Student: The target is a bacterial endonuclease: MSYKVYILKSPSFNRYYIGHSADVIKRLFEHNSRKVKSTKAFVPWEIVYTEFFESKSEAFEREMQIKRYKSGEAFKKLISSARRDG

The starting antibody Fv, numbered sequentially along each chain, is: VH: QVQLVQSGAEVKKPGASVKVSCKASGYIFILRALHWVRQAPGQGLEWMGYIYPLIDQTKYNEKFKGKATMTSDTSASTAYMELSSLRSDDTAVYYCARRRYSISAFGYWGQGTTVTVSS VL: DIVMTQSPSTLSASVGDRVTITCKASQSISDYLAWYQQKPGKAPKLLISDASTLQSGVPSRFSGSGSGTEFTLTISSLQPDDFATYFCQQSQSAPKTFGQGTKLEIK

The two are predicted to dock like this:
């Protein structure tokens, strides 16, 4: 079972959300369908970062680490490292 | 590479409609909103709105509500914009555009579709 | 709607000149400001995002600065390829709005 840490951007409100999921596309759909209390006010959301992990606990640890950046320089560096679309 | 390829130029009479297409490639089509921007001759750029195929959601600039209808065909990775009840002041180049991955600005643009409305 | 006002509307300059284009927002847009270059018959090309972030492949003679309501695009040493129209665009709130453009012409 694989897990991903993901970061979403709300381009209309310039907000970010950080989470983990085994199925980021399904989770993205849930966010954009207003099914998630913390994000429903800022729909629509687009993925701006993903990072693969072998286990849920590793993904959770990474999510917490990224949340500790609090949108500072480390956070900005992280999401700018994913600047190329593919 | 991300590419946005638009349909060809159109010449229409007042009162007609036109449907402009934007075929996307190089990314997963449903995961990004596709925006439409117009530019009248010799004029600046105007944001018209977007379609987000994941949830079939559209948002329109109020100026273009009732004029523009944005749709998509996920199986063809193609977005459409239909302009109805054309008038001469609808003469413009119409672009589709997409945000670059992590920023709000438009880093990918179609080549533009010229729509000319003349009597 | 947030109104974006560019100045000057037209700028005549020579190769090698330092040029500055200003963009003012009718209300604070933080740093959610982009600059585009457009040549006749072509789509806009993104130069700078987030007020100051130079896009990949854009020459380093281009730079952007500002936050809040006032922003500048600077070309440090004008080259022949730089004669074009320049637009700013805010993405703080919908509807996204563009400045009216600054046409940079050869003197």
């Amino acid at each position: 079972m694989s897990y991903k840490v993901y970061i979403l951007k709300s381009p209309s409100f310039n907000r970010y959300y950080i989470g983990h999921s085994a199925d980021v596309i399904k989770r993205l759909f849930e966010h954009n369908s207003r099914k998630v209390k913390s994000t429903k006010a800022f729909v629509p959301w687009e993925i701006v970062y993903t990072e693969f992990f072998e286990s849920k606990s590793e993904a959770f640890e990474r999510e917490m680490q990224i949340k500790r950046y609090k949108s500072g320089e480390a956070f900005k560096k992280l999401i700018s490292s994913a600047r190329r679309d593919g | 590479q991300v590419q946005l390829v638009q349909s060809g130029a159109e010449v229409k009479k007042p009162g007609a409609s036109v449907k402009v297409s934007c075929k996307a490639s190089g990314y997963i089509f449903i995961l990004r909103a596709l925006h439409w921007v117009r530019q009248a001759p010799g004029q600046g750029l105007e944001w018209m709105g977007y379609i987000y195929p994941l949830i079939d959601q559209t948002k329109y600039n109020e100026k273009f509500k009732g004029k523009a209808t944005m749709t998509s065909d996920t199986s063809a990775s193609t977005a459409y914009m239909e302009l109805s009840s054309l008038r001469s002041d609808d003469t413009a180049v119409y672009y589709c555009a997409r945000r670059r991955y992590s920023i709000s600005a438009f880093g990918y643009w179609g080549q533009g579709t010229t729509v000319t409305v003349s009597s | 709607d947030i109104v974006m006002t560019q100045s000057p509307s037209t700028l005549s300059a020579s190769v090698g000149d330092r040029v500055t284009i200003t963009c003012k927002a009718s209300q604070s847009i933080s740093d959610y400001l982009a600059w585009y270059q457009q040549k006749p018959g072509k789509a806009p090309k993104l130069l700078i995002s987030d007020a100051s972030t130079l896009q990949s492949g854009v020459p380093s003679r281009f730079s952007g600065s500002g936050s809040g309501t006032e922003f500048t695009l600077t070309i440090s040493s004008l080259q022949p390829d730089d004669f074009a129209t320049y637009f700013c665009q805010q993405s703080q709130s919908a509807p996204k709005t563009f400045g009216q453009g600054t046409k940079l012409e050869i003197k």

Every structure and binding effect discussed here is a computational prediction, not a measurement.

What happens on changing VH tyrosine 52 to phenylalanine?

Tutor: Predicted binding is far weaker. VH Tyr52 packs against target Asn32, Pro44, Trp45 and Glu46, hydrogen bonding to Asn32 and the Trp45 backbone. The variant has no reliable pose, but phenylalanine lacks only the hydroxyl, so those bonds probably matter.

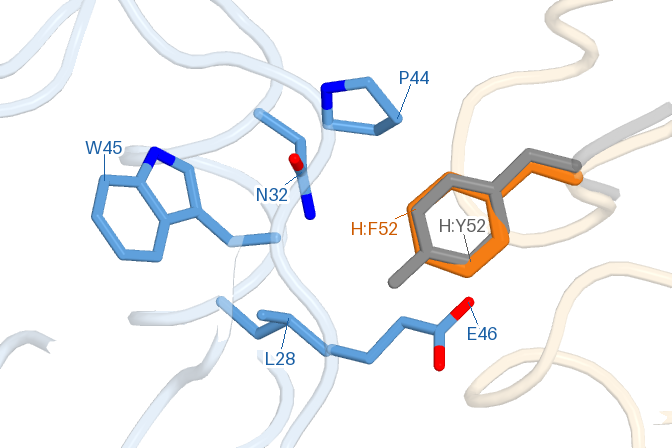
VH tyrosine 52 (gray, old) to phenylalanine (orange, new), with target Asn32, Pro44 and Trp45 (blue). Dashes in these pictures mark polar contacts in a single prediction; only those that persist from model to model count as bonds in the text.

Student: And VH glycine 26 to isoleucine with VH arginine 98 to threonine?

Tutor: Computed binding goes down sharply. VH Gly26 only grazes target Gly86, VH Arg98 has no steady contact in this design, and the variant cannot be placed confidently. Contacts don't explain this loss.

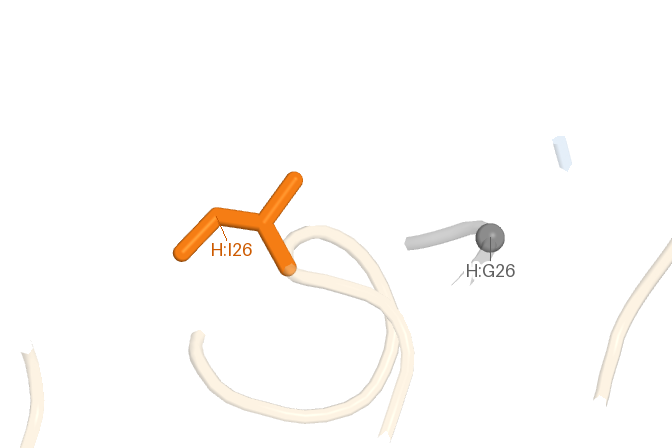
VH glycine 26 to isoleucine, overlaid on the earlier pose.

Student: What about VH isoleucine 55 to tryptophan with VH tyrosine 101 to leucine?

Tutor: The pair is computed to be very unfavorable, with no dependable pose. VH Ile55 rests against target Phe29 and Asn32, and VH Tyr101 against target Val48 and Ala82. Tryptophan may be too bulky, though either mutation could be responsible.

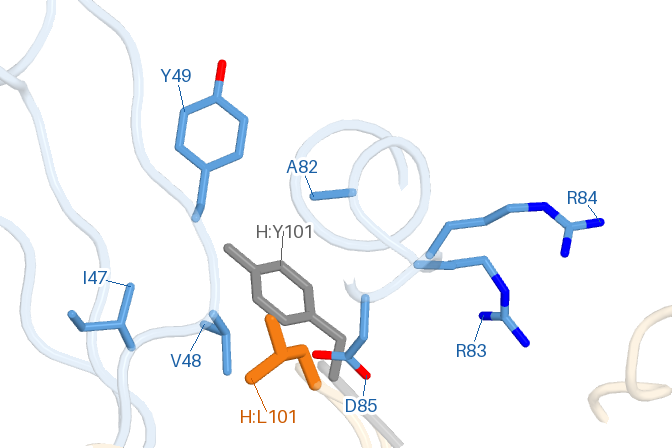
VH tyrosine 101 to leucine, overlaid on the earlier pose near target Val48 and Ala82.

Student: VH arginine 99 to lysine, plus VH tyrosine 101 to asparagine?

Tutor: Predicted binding is much weaker, and the pose is uncertain. In CDR-H3, VH Arg99 packs against target Pro11 and forms a salt bridge with Glu46. Lysine keeps the charge but may miss that geometry; asparagine's share can't be separated.

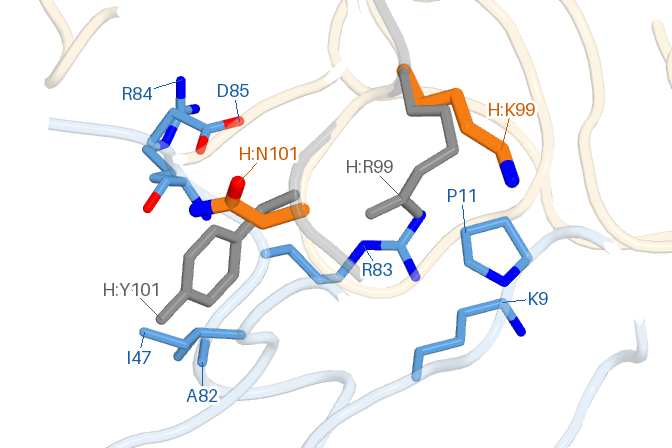
VH arginine 99 to lysine and tyrosine 101 to asparagine, overlaid on the earlier pose near target Pro11 and Ala82.

Student: How does VL serine 93 to tyrosine fare?

Tutor: Computed binding goes down. The serine brushes target Ser12, while tyrosine finds no steady partner. Other contacts vanish, including VL Ser91's backbone hydrogen bond to target Asn14, suggesting that the ring disturbs CDR-L3.

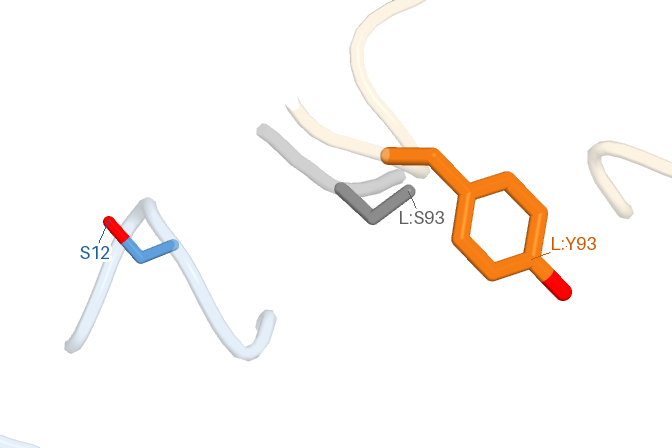
VL serine 93 to tyrosine, beside target Ser12.

Student: And VH tyrosine 101 to threonine with VL alanine 94 to leucine?

Tutor: Predicted binding is stronger, making this the current lead. Threonine keeps the packing against target Val48 but loses Ala82, and leucine reaches target Ser12, where alanine had no steady contact. That longer reach may help, but neither mutation is isolated.

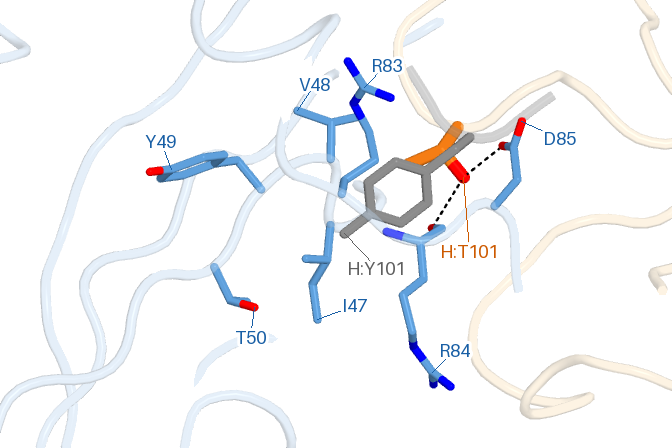
VH tyrosine 101 to threonine, near target Val48 and Asp85.

Student: From there, VH leucine 54 to phenylalanine with VH arginine 100 to lysine?

Tutor: Computed binding goes up, and both join the current lead. Phenylalanine keeps leucine's contacts with target Leu28 and Phe29 and adds Ile25, plausibly covering this hydrophobic helix face better. Lysine grazes target Asp85, whereas arginine had no steady partner. Elsewhere, VH Ser102 gains a backbone hydrogen bond to target Tyr16. The credit belongs to the pair.

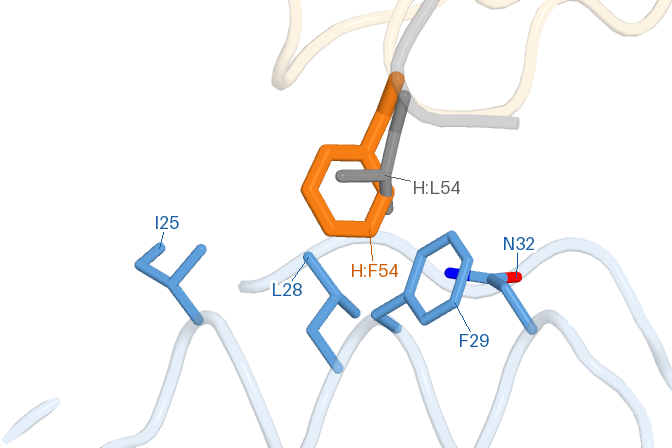
VH leucine 54 to phenylalanine, with target Ile25, Leu28 and Phe29.

Student: What about VH lysine 100 to valine with VL aspartate 31 to glutamate?

Tutor: Predicted binding is about the same, so the current lead stays. Neither new side chain steadily touches the target. VH Tyr108 loses a hydrogen bond to target Asp85, apparently at little cost.

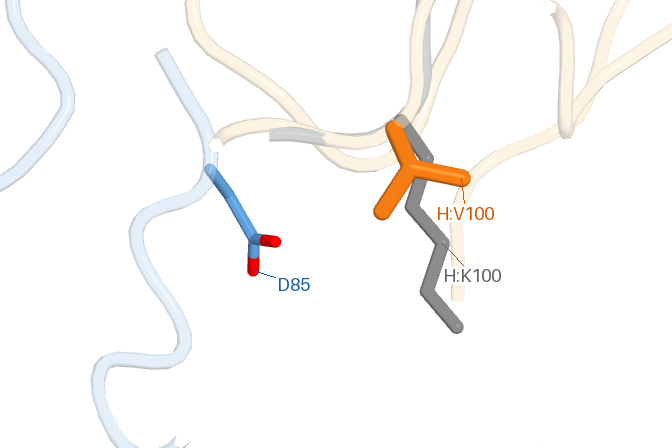
VH lysine 100 to valine, near target Asp85.

Student: VH tyrosine 108 to leucine, together with VL tyrosine 32 to threonine?

Tutor: That is computed to be unfavorable. Leucine gives up tyrosine's hydrogen bond and packing with target Asp85, and threonine hardly reaches target Asn14, where the ring had rested. VH Ser104 and VL Ser91 also lose their bonds to Asn14, so either site could contribute.

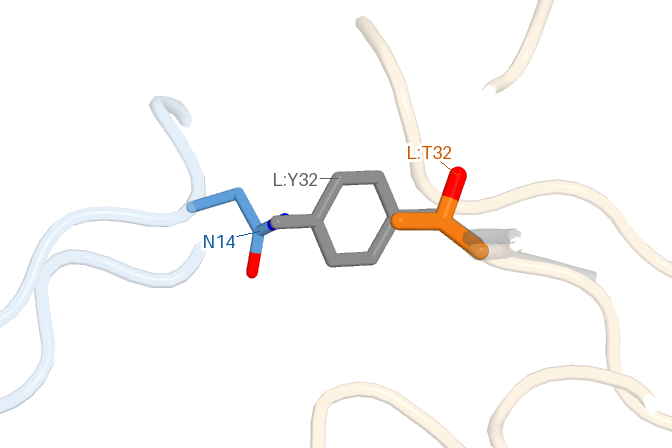
VL tyrosine 32 to threonine, beside target Asn14.

Student: What does VH isoleucine 55 to alanine do?

Tutor: Computed binding goes down steeply, leaving no trustworthy pose. A lone methyl probably cannot replace isoleucine's packing against target Phe29 and Asn32.

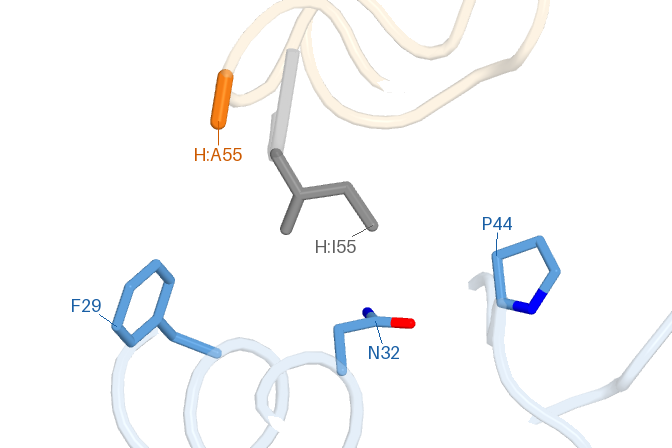
VH isoleucine 55 to alanine, overlaid on the earlier pose near target Phe29 and Asn32.

Student: And VH arginine 99 to lysine with VH serine 102 to alanine?

Tutor: Predicted binding is far weaker, with the pose unresolved. VH Ser102 packs against target Ile79 and bonds to Tyr16 through its backbone, which alanine could also do. Suspicion falls on the arginine's salt bridge to target Glu46, though lysine is never tried alone there.

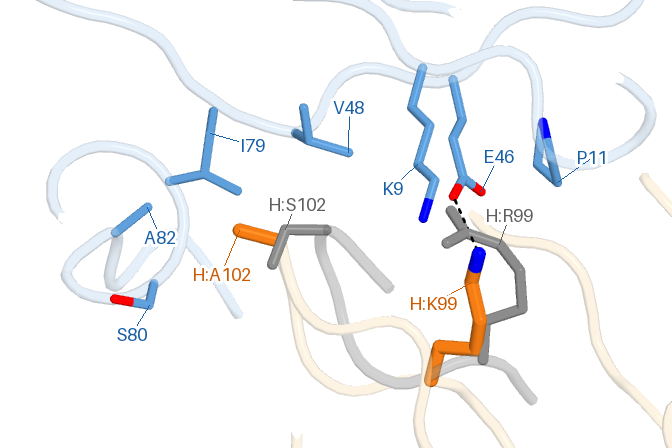
VH serine 102 to alanine and arginine 99 to lysine, with target Pro11, Glu46 and Ile79.

Student: How about VH arginine 98 to tyrosine with VH tyrosine 108 to lysine?

Tutor: This variant is computed to be strongly unfavorable and has no reliable placement. In the current lead both original residues hold target Asp85: arginine by a salt bridge and a bond to its backbone, tyrosine by packing and a hydrogen bond. Relocating the positive charge apparently cannot replace that arrangement.

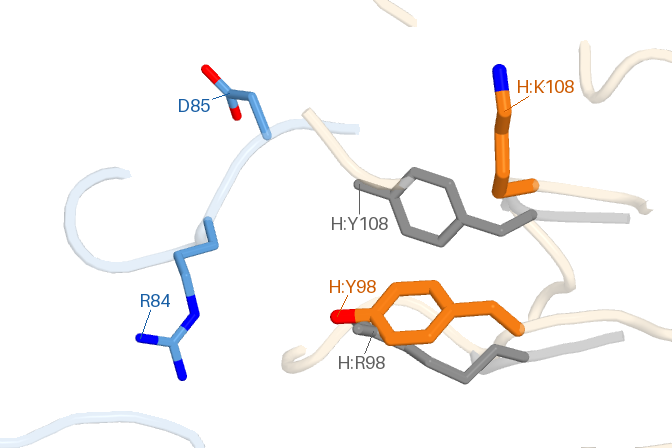
VH arginine 98 to tyrosine and tyrosine 108 to lysine, with target Arg84 and Asp85.

Student: VH alanine 105 to glycine?

Tutor: Computed binding goes far down, although neither residue steadily contacts the target. VH Ser104 loses target Asn14, VH Ile55 loses target Phe29, and VL Leu94 loses target Ser12. Glycine's flexibility may loosen CDR-H3 and shift the interface.

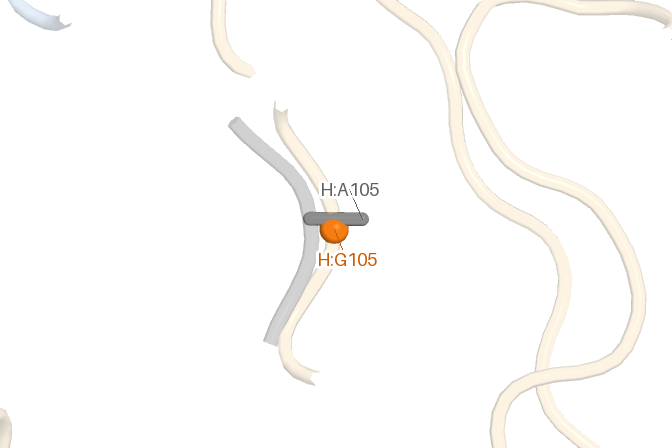
VH alanine 105 to glycine.

Student: What of VH tyrosine 52 to phenylalanine with VL tyrosine 32 to valine?

Tutor: Predicted binding is much weaker, without a credible pose. The hydroxyl bonding to the target Trp45 backbone goes, as does the ring against target Asn14. The VH mutation was damaging alone earlier and may suffice here.

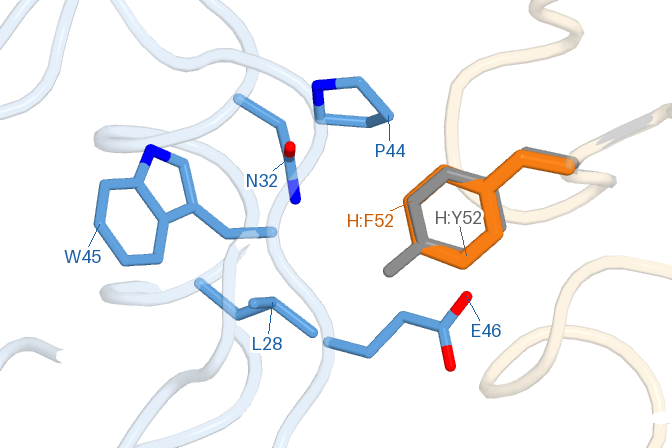
VH tyrosine 52 to phenylalanine, overlaid on the earlier pose near target Pro44, Trp45 and Glu46.

Student: And VH isoleucine 55 to leucine with VH arginine 98 to lysine?

Tutor: Though conservative, the pair is computed to be very unfavorable, and its pose is unclear. Isoleucine's branching may matter against target Phe29 and Asn32, or arginine's guanidinium at target Asp85, or both.

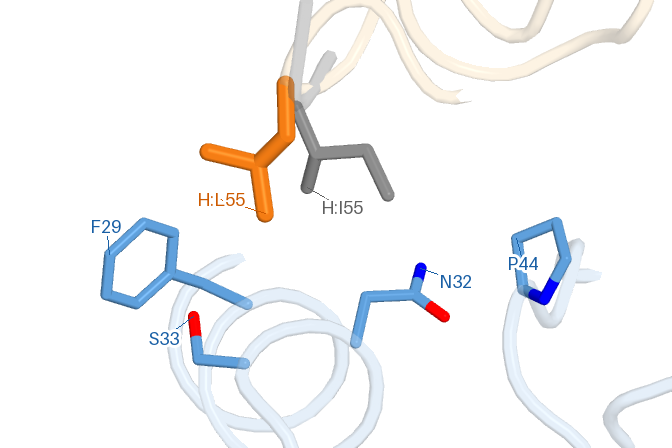
VH isoleucine 55 to leucine, with target Phe29 and Asn32.

Student: What about VH lysine 100 to valine alone?

Tutor: Computed binding is essentially unchanged, and lysine stays. Its glancing contact with target Asp85 disappears, as do VH Val2's packing and VH Thr101's hydrogen bonds there. Some contacts with that residue seem dispensable.

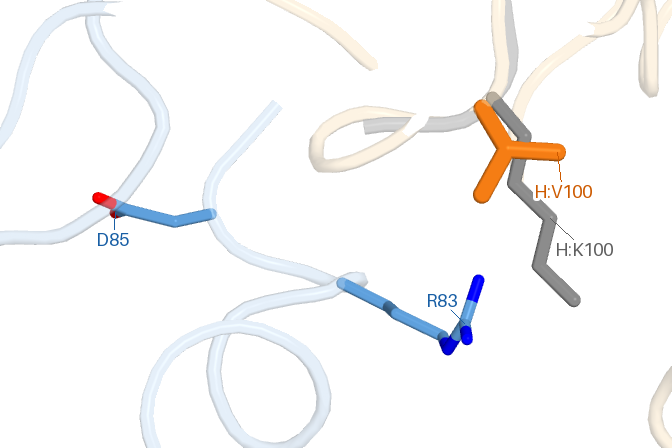
VH lysine 100 to valine, near target Arg83 and Asp85.

Student: VH alanine 33 to methionine?

Tutor: Predicted binding is stronger, and this becomes the current lead. This CDR-H1 position keeps its backbone hydrogen bond to target Glu46 and adds packing against target Pro11, Pro44 and Glu46. The long, flexible side chain probably fills space that alanine leaves empty.

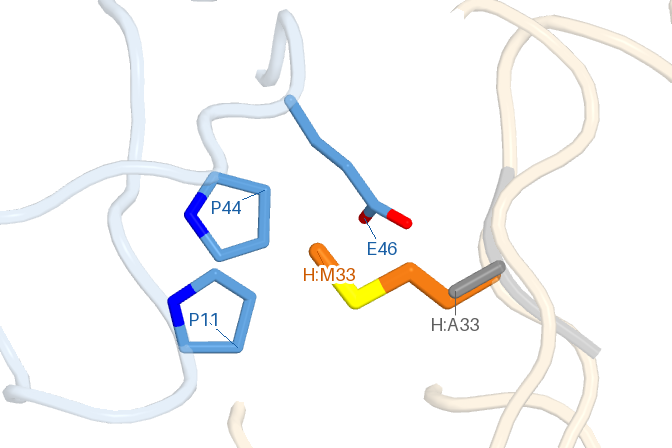
VH alanine 33 to methionine, with target Pro11, Pro44 and Glu46.

Student: And VH arginine 32 to phenylalanine with VH isoleucine 103 to tyrosine?

Tutor: Computed binding goes down greatly. VH Arg32 forms a salt bridge with target Glu46 and bonds to the Ile47 backbone; phenylalanine merely skims both. Tyrosine trades isoleucine's faint touch on target Lys9 for packing against Ser80. Losing arginine's polar contacts is a likely cause, but it isn't isolated.

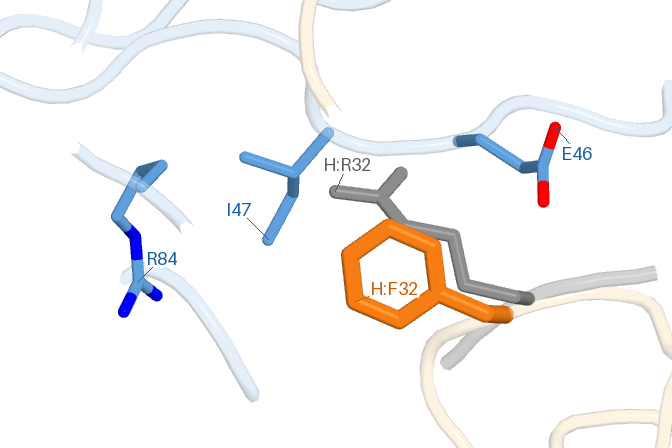
VH arginine 32 to phenylalanine, with target Glu46 and Ile47.

Student: Which design is best overall?

Tutor: The current lead, with far stronger predicted binding than the start, carries VH Met33, Phe54, Lys100 and Thr101, plus VL Leu94: VH: QVQLVQSGAEVKKPGASVKVSCKASGYIFILRMLHWVRQAPGQGLEWMGYIYPFIDQTKYNEKFKGKATMTSDTSASTAYMELSSLRSDDTAVYYCARRKTSISAFGYWGQGTTVTVSS VL: DIVMTQSPSTLSASVGDRVTITCKASQSISDYLAWYQQKPGKAPKLLISDASTLQSGVPSRFSGSGSGTEFTLTISSLQPDDFATYFCQQSQSLPKTFGQGTKLEIK

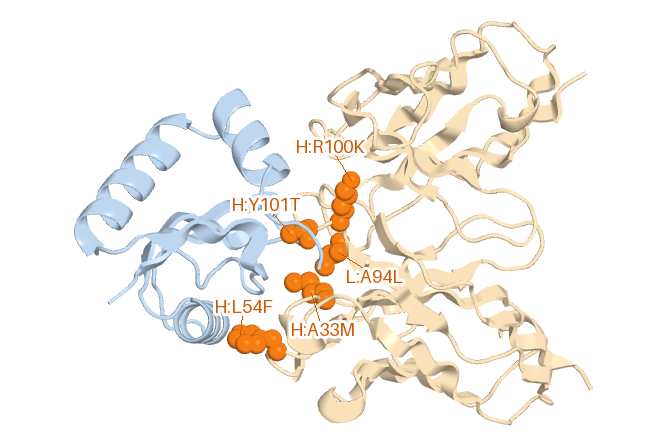
The final complex, target pale blue and binder pale orange, with side chains that differ from the start as orange spheres.

Student: So what does this target want from a binder?

Tutor: The predictions favor hydrophobic cover for target Ile25, Leu28 and Phe29, supplied by VH Leu31, Phe54 and Ile55. Around target Pro44 to Glu46, they favor VH Tyr52 with its hydroxyl and the long nonpolar VH Met33.

On less direct evidence from paired mutations, they favor VH Arg32 and Arg99 at target Glu46, VH Arg98 and Tyr108 at target Asp85, VL Tyr32 at target Asn14, and VL Leu94 at target Ser12. VH position 100 tolerates either lysine or valine.

They argue against replacing those arginines, even with lysine, shrinking VH Ile55, putting tyrosine at VL position 93, or introducing glycine at VH position 105.